Target, a PIN domain protein from Prevotellaceae: MKNVLIDTNVILDFLMKREGFFEDARNVLALGYNKCYTLYLSSLSFSNIAYIARKKYTGDALYECFSEIRELVNVSSVNEVEVDSAIKLRSKDFEDALQYYSAKSVKADYIITRNTNDFTYSDIKVLTPREFTSLYL

Starting binder, a nanobody: QVKLQESGGGLVQPGESLTLSCAVSVRISEIVFMGWYRQAPGKQREMVASIFRNGAKNYLDSVKGRFTVSRDNTKNTVKLQMNSLKPEDTAIYYCNALTVDDSKLSDYWGQGTQVTVSS

Modelled complex:
Amino acid sequence: MKNVLIDTNVILDFLMKREGFFEDARNVLALGYNKCYTLYLSSLSFSNIAYIARKKYTGDALYECFSEIRELVNVSSVNEVEVDSAIKLRSKDFEDALQYYSAKSVKADYIITRNTNDFTYSDIKVLTPREFTSLYL
Amino acid sequence: QVKLQESGGGLVQPGESLTLSCAVSVRISEIVFMGWYRQAPGKQREMVASIFRNGAKNYLDSVKGRFTVSRDNTKNTVKLQMNSLKPEDTAIYYCNALTVDDSKLSDYWGQGTQVTVSS
């Protein structure tokens, strides 16, 4: 069974129905739900969703959203090892580095993101949602 | 070979309710995701409501609180309850289904049903 981590922006594409991106994100979620692979979202991503979507999800709506996401994804941890590793990496985007090391903690086979160039240091294969779901079409 | 048949559209007054139904030609449990989309003249098709097989739902912001999507496994249908209808809800409504068979994703659409909310 393959392990797959999705970037925060991919789950946001689904939640916010981002034009041009929603359907690809939906397909990644649907395939993970159907157990074609094990889908992970980092624990960091929940904090980012709460902030980025703060106008859309206020009060109980945020927790309903999180409960629904949790029915679709497993959580990968961001602990001391991931933080220390991301610091040593010294990449341009610390948040992406944390997601990368979170992916390593669950032995991810793939990282799915719209911007594969954000993960040039990755020893995990990095694909867009469209590239990845094409393997299932 | 999934076939989808929408029903329940029509002409209503503002504030009234309609229930759309989508009959599915396979067991609804074989469908991982069902969605209701709508398209008004001159506009892009937009997702209105969706439901995964496990019950996880997503709604367009403008319909949240007014519309409810549900699955009925015994009747093999997906329903969209539309309350407090407004003229901006006028559109053709399409039922959409995703299946995964042997790790292959397939996307199916119904022919659509018209909903018109008079002003």

The site is mostly helical, with hydrophobic target residues F14, F22, L29, A30, L31 and L72 alongside R26, Y33, E68, E71 and the chain's tail, which ends in Y136 and L137. Numbering is sequential along each chain, not an antibody scheme. Mutated positions belong to the binder, and the residues they contact belong to the target. All structures and binding effects here are computed, not measured.

## Mutant 1

Problem: V32 in CDR1 rests against target A30, Y33 and N34, and S103 in CDR3 against Y136. How do V to L at position 32 and S to G at position 103 compare with the start?

Solution: Predicted binding is greatly improved, making this the best design so far. Both new residues only graze the target, but CDR2 gains hydrogen bonds to target Y33 and E68 while some others disappear. The benefit may be indirect, and neither mutation can take sole credit.

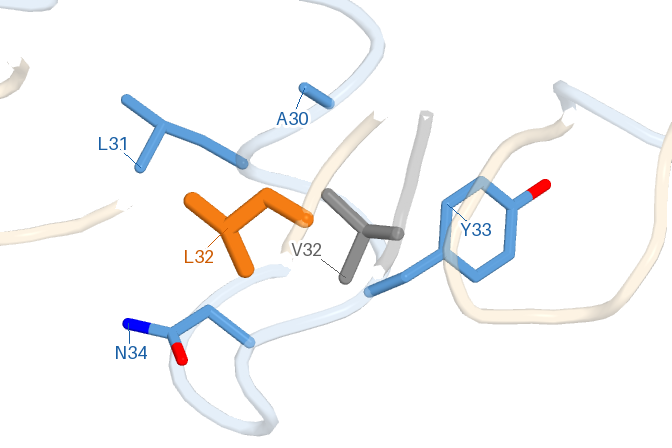
V to L at position 32 near target A30, L31, Y33 and N34, with the old side chain gray, the new one orange and the target blue. Here and below, any dashes link polar atoms that lie close in one sampled model; only those that persist from model to model count as bonds in the text.

## Mutant 2

Problem: G103 brushes the target's tail, and L105 lies against N27, L31 and T133. What follows from G to D at position 103 and L to D at position 105?

Solution: The predicted loss is large, so mutant 1 stays. No reliable pose emerges, perhaps because burying a charge against target L31 is costly.

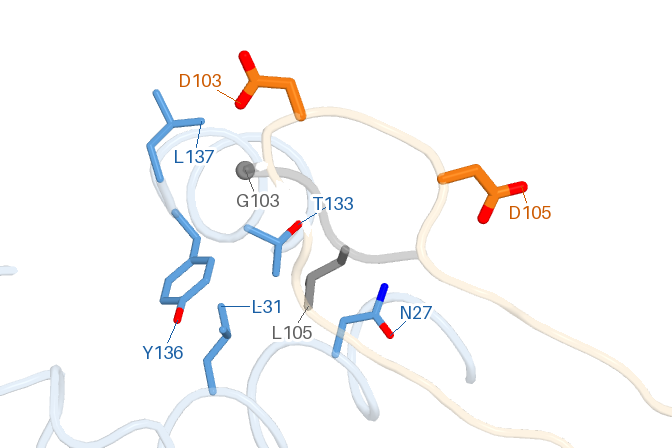
Aspartates 103 and 105, overlaid on the earlier pose, near target N27, L31 and Y136.

## Mutant 3

Problem: L32 grazes target A30 and L31, K57 grazes E68 and E71, and L98 contacts R26 and N27. What about L to F at position 32, K to V at position 57 and L to I at position 98?

Solution: Predicted affinity decreases sharply, and the binder cannot be placed with confidence. A rigid ring at 32 or earlier branching at 98 may fit the helix poorly.

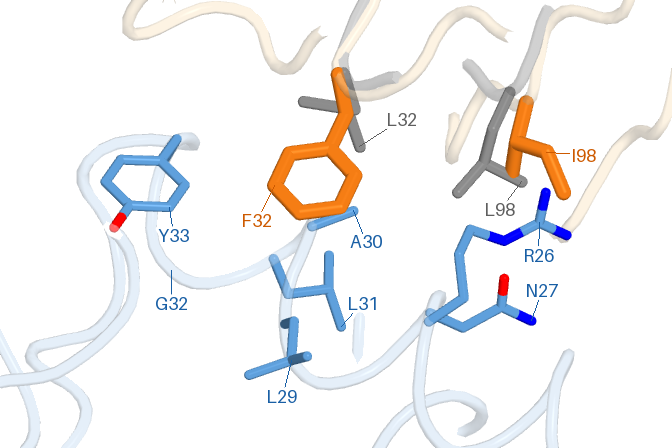
Binder F32 and I98, overlaid on the earlier pose, near target R26, N27 and A30.

## Mutant 4

Problem: R53 packs against target Y33 and bonds to its backbone. N96 hydrogen-bonds to target R26, and D107 forms a salt bridge with it. How do R to T at position 53, N to R at position 96 and D to F at position 107 fare?

Solution: The modelled interaction gets much weaker, with no dependable pose. Target R26 would lose its counter-charge and face another arginine, a likely source of repulsion.

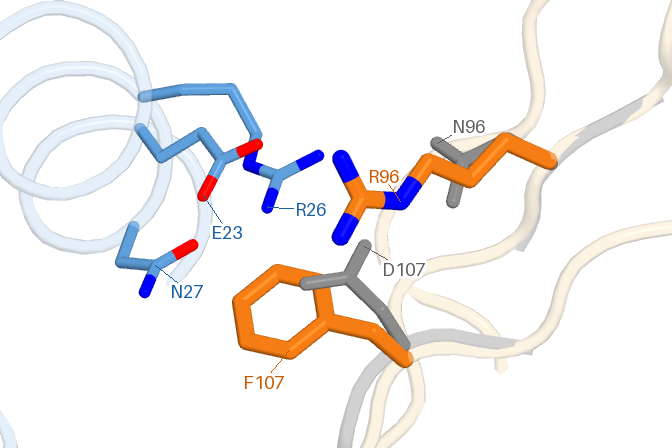
Binder R96 and F107, overlaid on the earlier pose, near target E23, R26 and N27.

## Mutant 5

Problem: L32 lightly touches target A30 and L31, L98 meets R26 and N27, and K104 has no steady partner. What comes of L to V at position 32, L to V at position 98 and K to E at position 104?

Solution: Predicted binding is greatly reduced. The pose shifts: V32 regains its original contacts, V98 no longer reaches target N27, and E104 skims Y136. The hydrogen bonds gained in mutant 1 vanish, suggesting that they depend on how the binder sits.

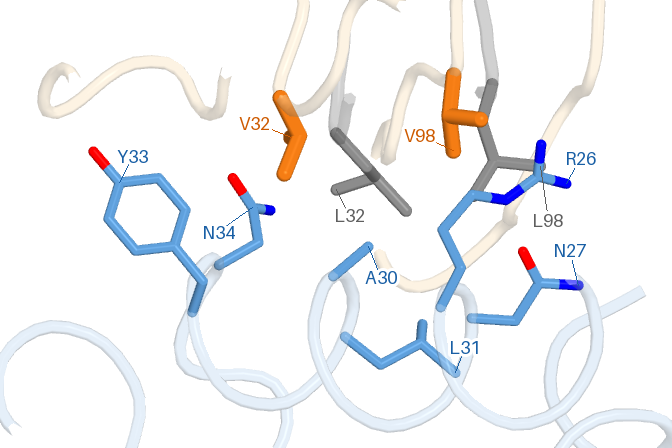
Valines 32 and 98 near target R26, N27, A30 and Y33.

## Mutant 6

Problem: F33 leans on target R26, F52 in CDR2 nestles among F14, L29, A30 and L72, and L98 meets R26 and N27. What do F to Y at position 33, F to W at position 52 and L to F at position 98 do?

Solution: They are predicted to weaken binding greatly, leaving the pose uncertain. All three add bulk, which may crowd the interface.

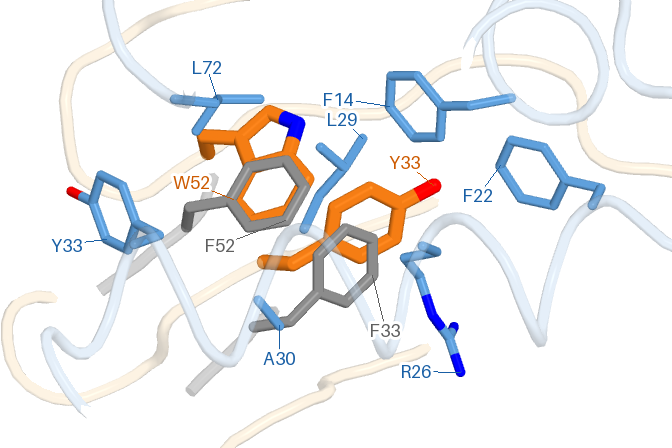
Binder W52 and Y33 near target F14, R26, L29 and L72.

## Mutant 7

Problem: L32 skims target A30 and L31, F33 contacts R26, and F52 occupies the hydrophobic patch around L29. What about L to Y at position 32, F to L at position 33 and F to Y at position 52?

Solution: A large predicted loss results, without a trustworthy pose. One possible cause is a hydroxyl at 52 buried with no bonding partner.

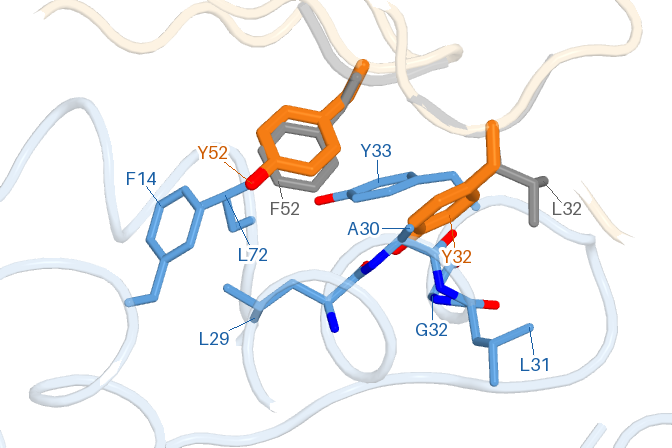
Tyrosines 32 and 52, overlaid on the earlier pose, near target F14, L29, A30 and L72.

## Mutant 8

Problem: F33 rests on target R26, while N58 touches F14 and hydrogen-bonds to K17 and E68. What follows from F to W at position 33 and N to V at position 58?

Solution: Predicted affinity increases, and this becomes the best design so far. W33 reaches target F14 and F22 as well as R26, while V58 keeps only F14. Binder Y37 and Y59 recover hydrogen bonds to target R26 and K17. Broader hydrophobic packing plausibly outweighs the asparagine's lost bonds.

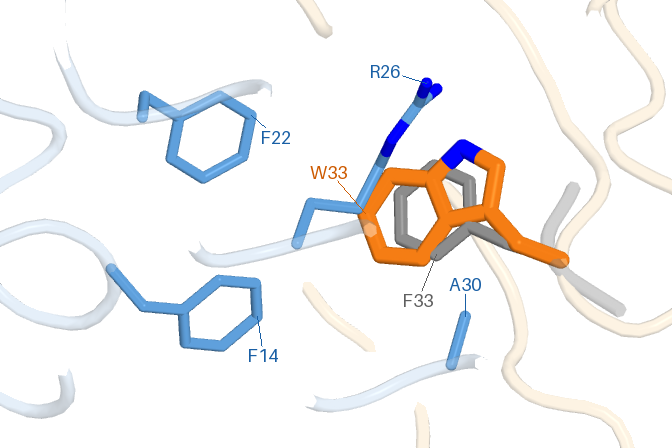
F to W at position 33 near target F14, F22 and R26.

## Mutant 9

Problem: L32 now contacts target A30, Y33 and N34, W33 spans F14, F22 and R26, and L105 meets N27, L31 and T133. How do L to Y at position 32, W to Q at position 33 and L to S at position 105 fare?

Solution: Predicted binding is sharply reduced, so mutant 8 stays. No convincing pose appears, probably because small or flexible polar groups cannot replace the packing at 33 and 105.

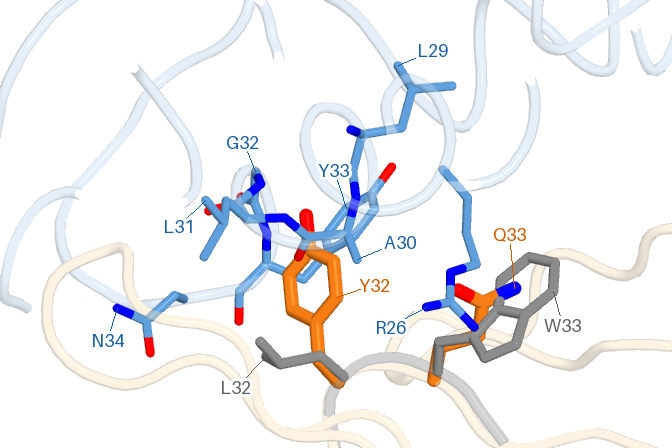
Binder Y32 and Q33, overlaid on the earlier pose, near target R26, A30 and Y33.

## Mutant 10

Problem: W33 covers target F14, F22 and R26, and A56 in CDR2 touches E71. What do W to D at position 33 and A to M at position 56 do?

Solution: The modelled interaction gets weaker. D33 forms a salt bridge with target R26, and M56 reaches F14, E68 and I69. These gains apparently cannot repay the lost aromatic packing and lost hydrogen bonds to target R26, Y33 and E71.

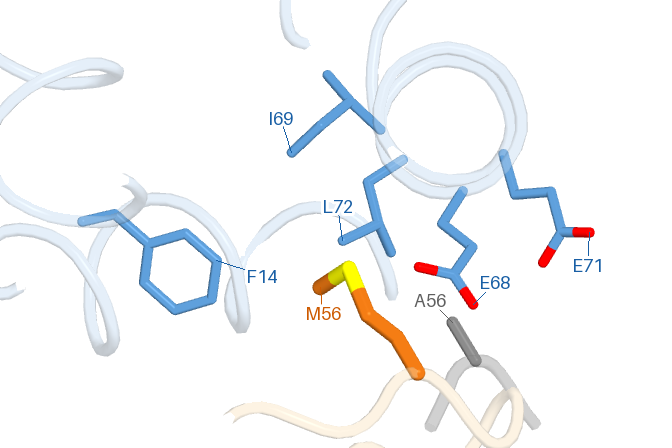
A to M at position 56 near target F14, E68 and I69.

## Mutant 11

Problem: F52 contacts target F14, L29, A30, Y33 and L72, and R53 holds Y33. What comes of F to R at position 52 and R to K at position 53?

Solution: Predicted affinity decreases steeply. The binder docks differently, with R52 meeting target T116, V126 and E131, and K53 lacking a steady partner. A charge probably suits the original hydrophobic patch poorly.

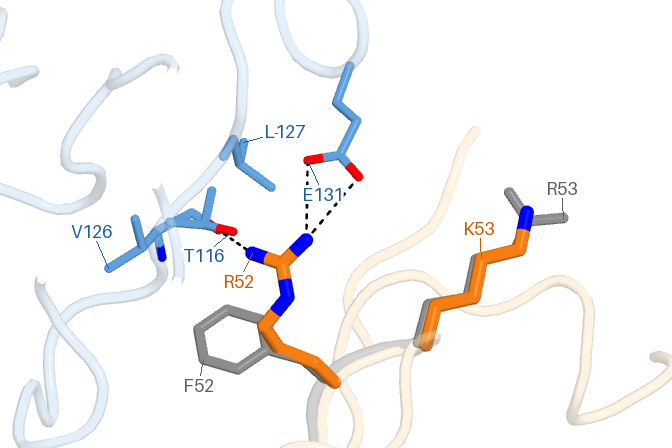
Binder R52 and K53 with target T116, V126 and E131, the old binder overlaid on the mutant's pose.

## Mutant 12

Problem: N54 hydrogen-bonds to target Y33 and the backbone of E71, and L98 contacts R26 and N27. What about N to Q at position 54 and L to H at position 98?

Solution: There is a large predicted loss and no reliable pose. The longer amide may overshoot its partners, or histidine may pack less well than leucine.

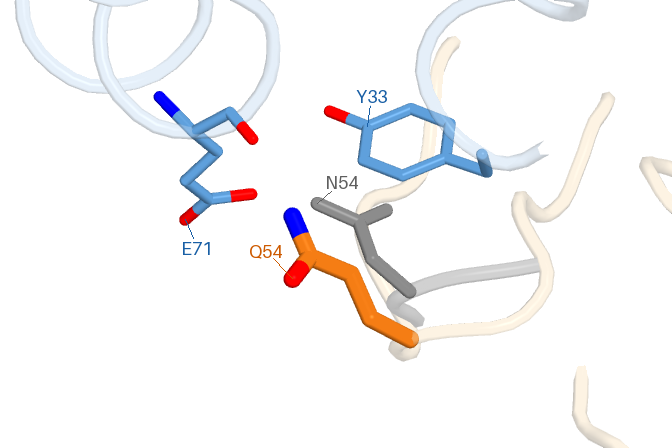
N to Q at position 54, overlaid on the earlier pose, near target Y33 and E71.

## Mutant 13

Problem: G103 shares a backbone hydrogen bond with target L137, and D107 pairs with R26. What follows from G to R at position 103 and D to N at position 107?

Solution: The pair is predicted to weaken binding greatly. In a different pose, R103 lies on target F22 and N107 on Y33. Losing the salt bridge or glycine's flexibility could explain the move.

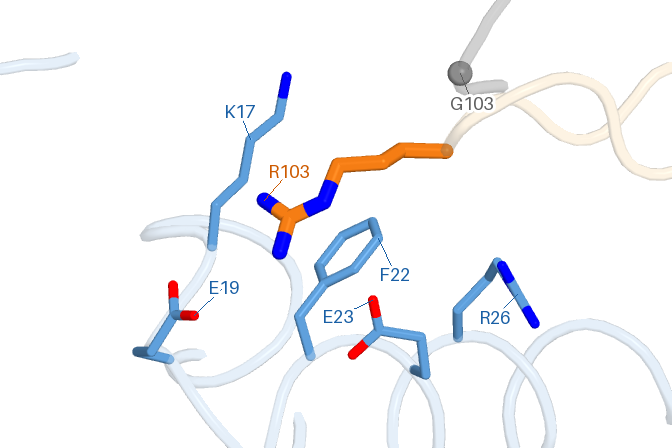
G to R at position 103 near target F22 and R26, the old binder overlaid on the mutant's pose.

## Mutant 14

Problem: N54 bonds to target Y33 and E71, and A56 touches E71. How do N to W at position 54 and A to H at position 56 fare?

Solution: Predicted binding is reduced. W54 packs against target Y33 and L72, and H56 against E68, but the asparagine's hydrogen bonds are gone. F52 loses target Y33 and L72, suggesting that the added bulk displaces it.

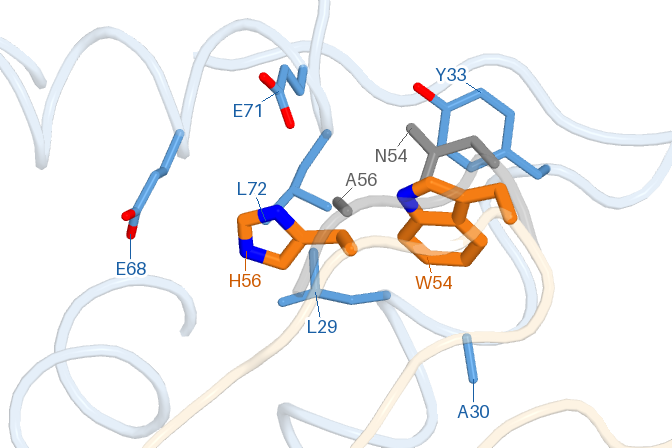
Binder W54 and H56 near target Y33, E68 and L72.

## Mutant 15

Problem: M34 and K104 have no steady target partners, and A56 touches E71. What do M to V at position 34, A to L at position 56 and K to R at position 104 do?

Solution: The modelled interaction gets stronger, and these mutations are kept. L56 packs against target E68 and L72 and R104 against Y136, while V34 makes no steady contact. The added packing may outweigh losses such as the salt bridge from binder K64 to target E68.

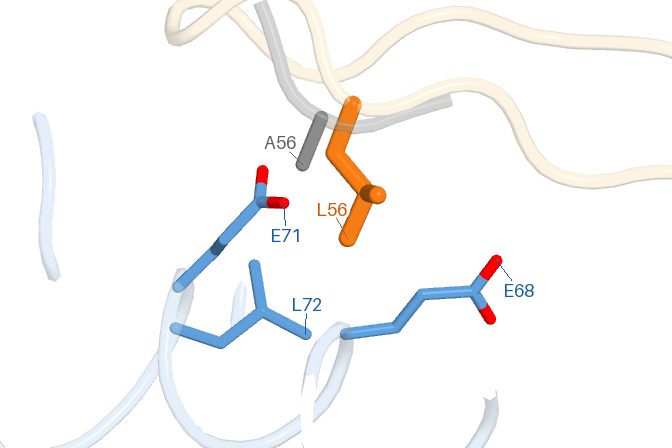
A to L at position 56 near target E68, E71 and L72.

## What the target wants

The best design overall is mutant 15, which carries forward mutants 1 and 8 for a large predicted gain over the start: QVKLQESGGGLVQPGESLTLSCAVSVRISEILWVGWYRQAPGKQREMVASIFRNGLKVYLDSVKGRFTVSRDNTKNTVKLQMNSLKPEDTAIYYCNALTVDDGRLSDYWGQGTQVTVSS

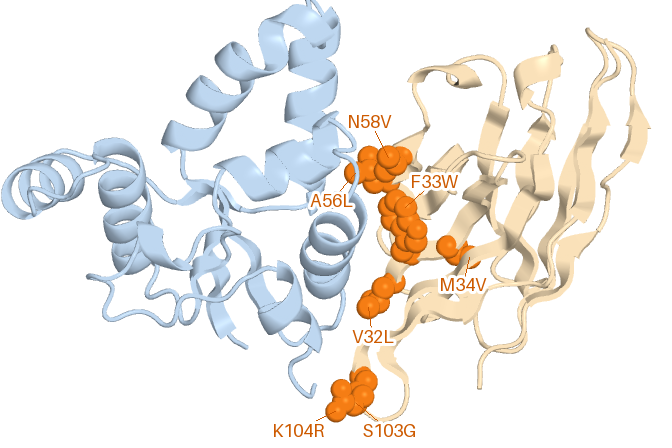
The final complex, with the target pale blue, the binder pale orange and changed side chains as orange spheres.

Because mutations came in groups, preferences at single positions are inferences. The predictions favor a hydrophobic center: tryptophan at 33 across target F14, F22 and R26, phenylalanine at 52 among F14, L29, A30 and L72, valine at 58, and leucines at 32, 56, 98 and 105.

Around it, they favor precise polar partners. Binder Y37, N96 and the acidic D107 hold target R26, while R53 and the short N54 hold target Y33. At the target's tail, glycine at 103 bonds through its backbone and arginine at 104 lies against Y136.

The predictions disfavor rings at 32, polar replacements at 33 or 105, larger residues at 52 or 54, and loss of the negative charge at 107. Every mutant that replaces L98, even conservatively, shows a large predicted loss.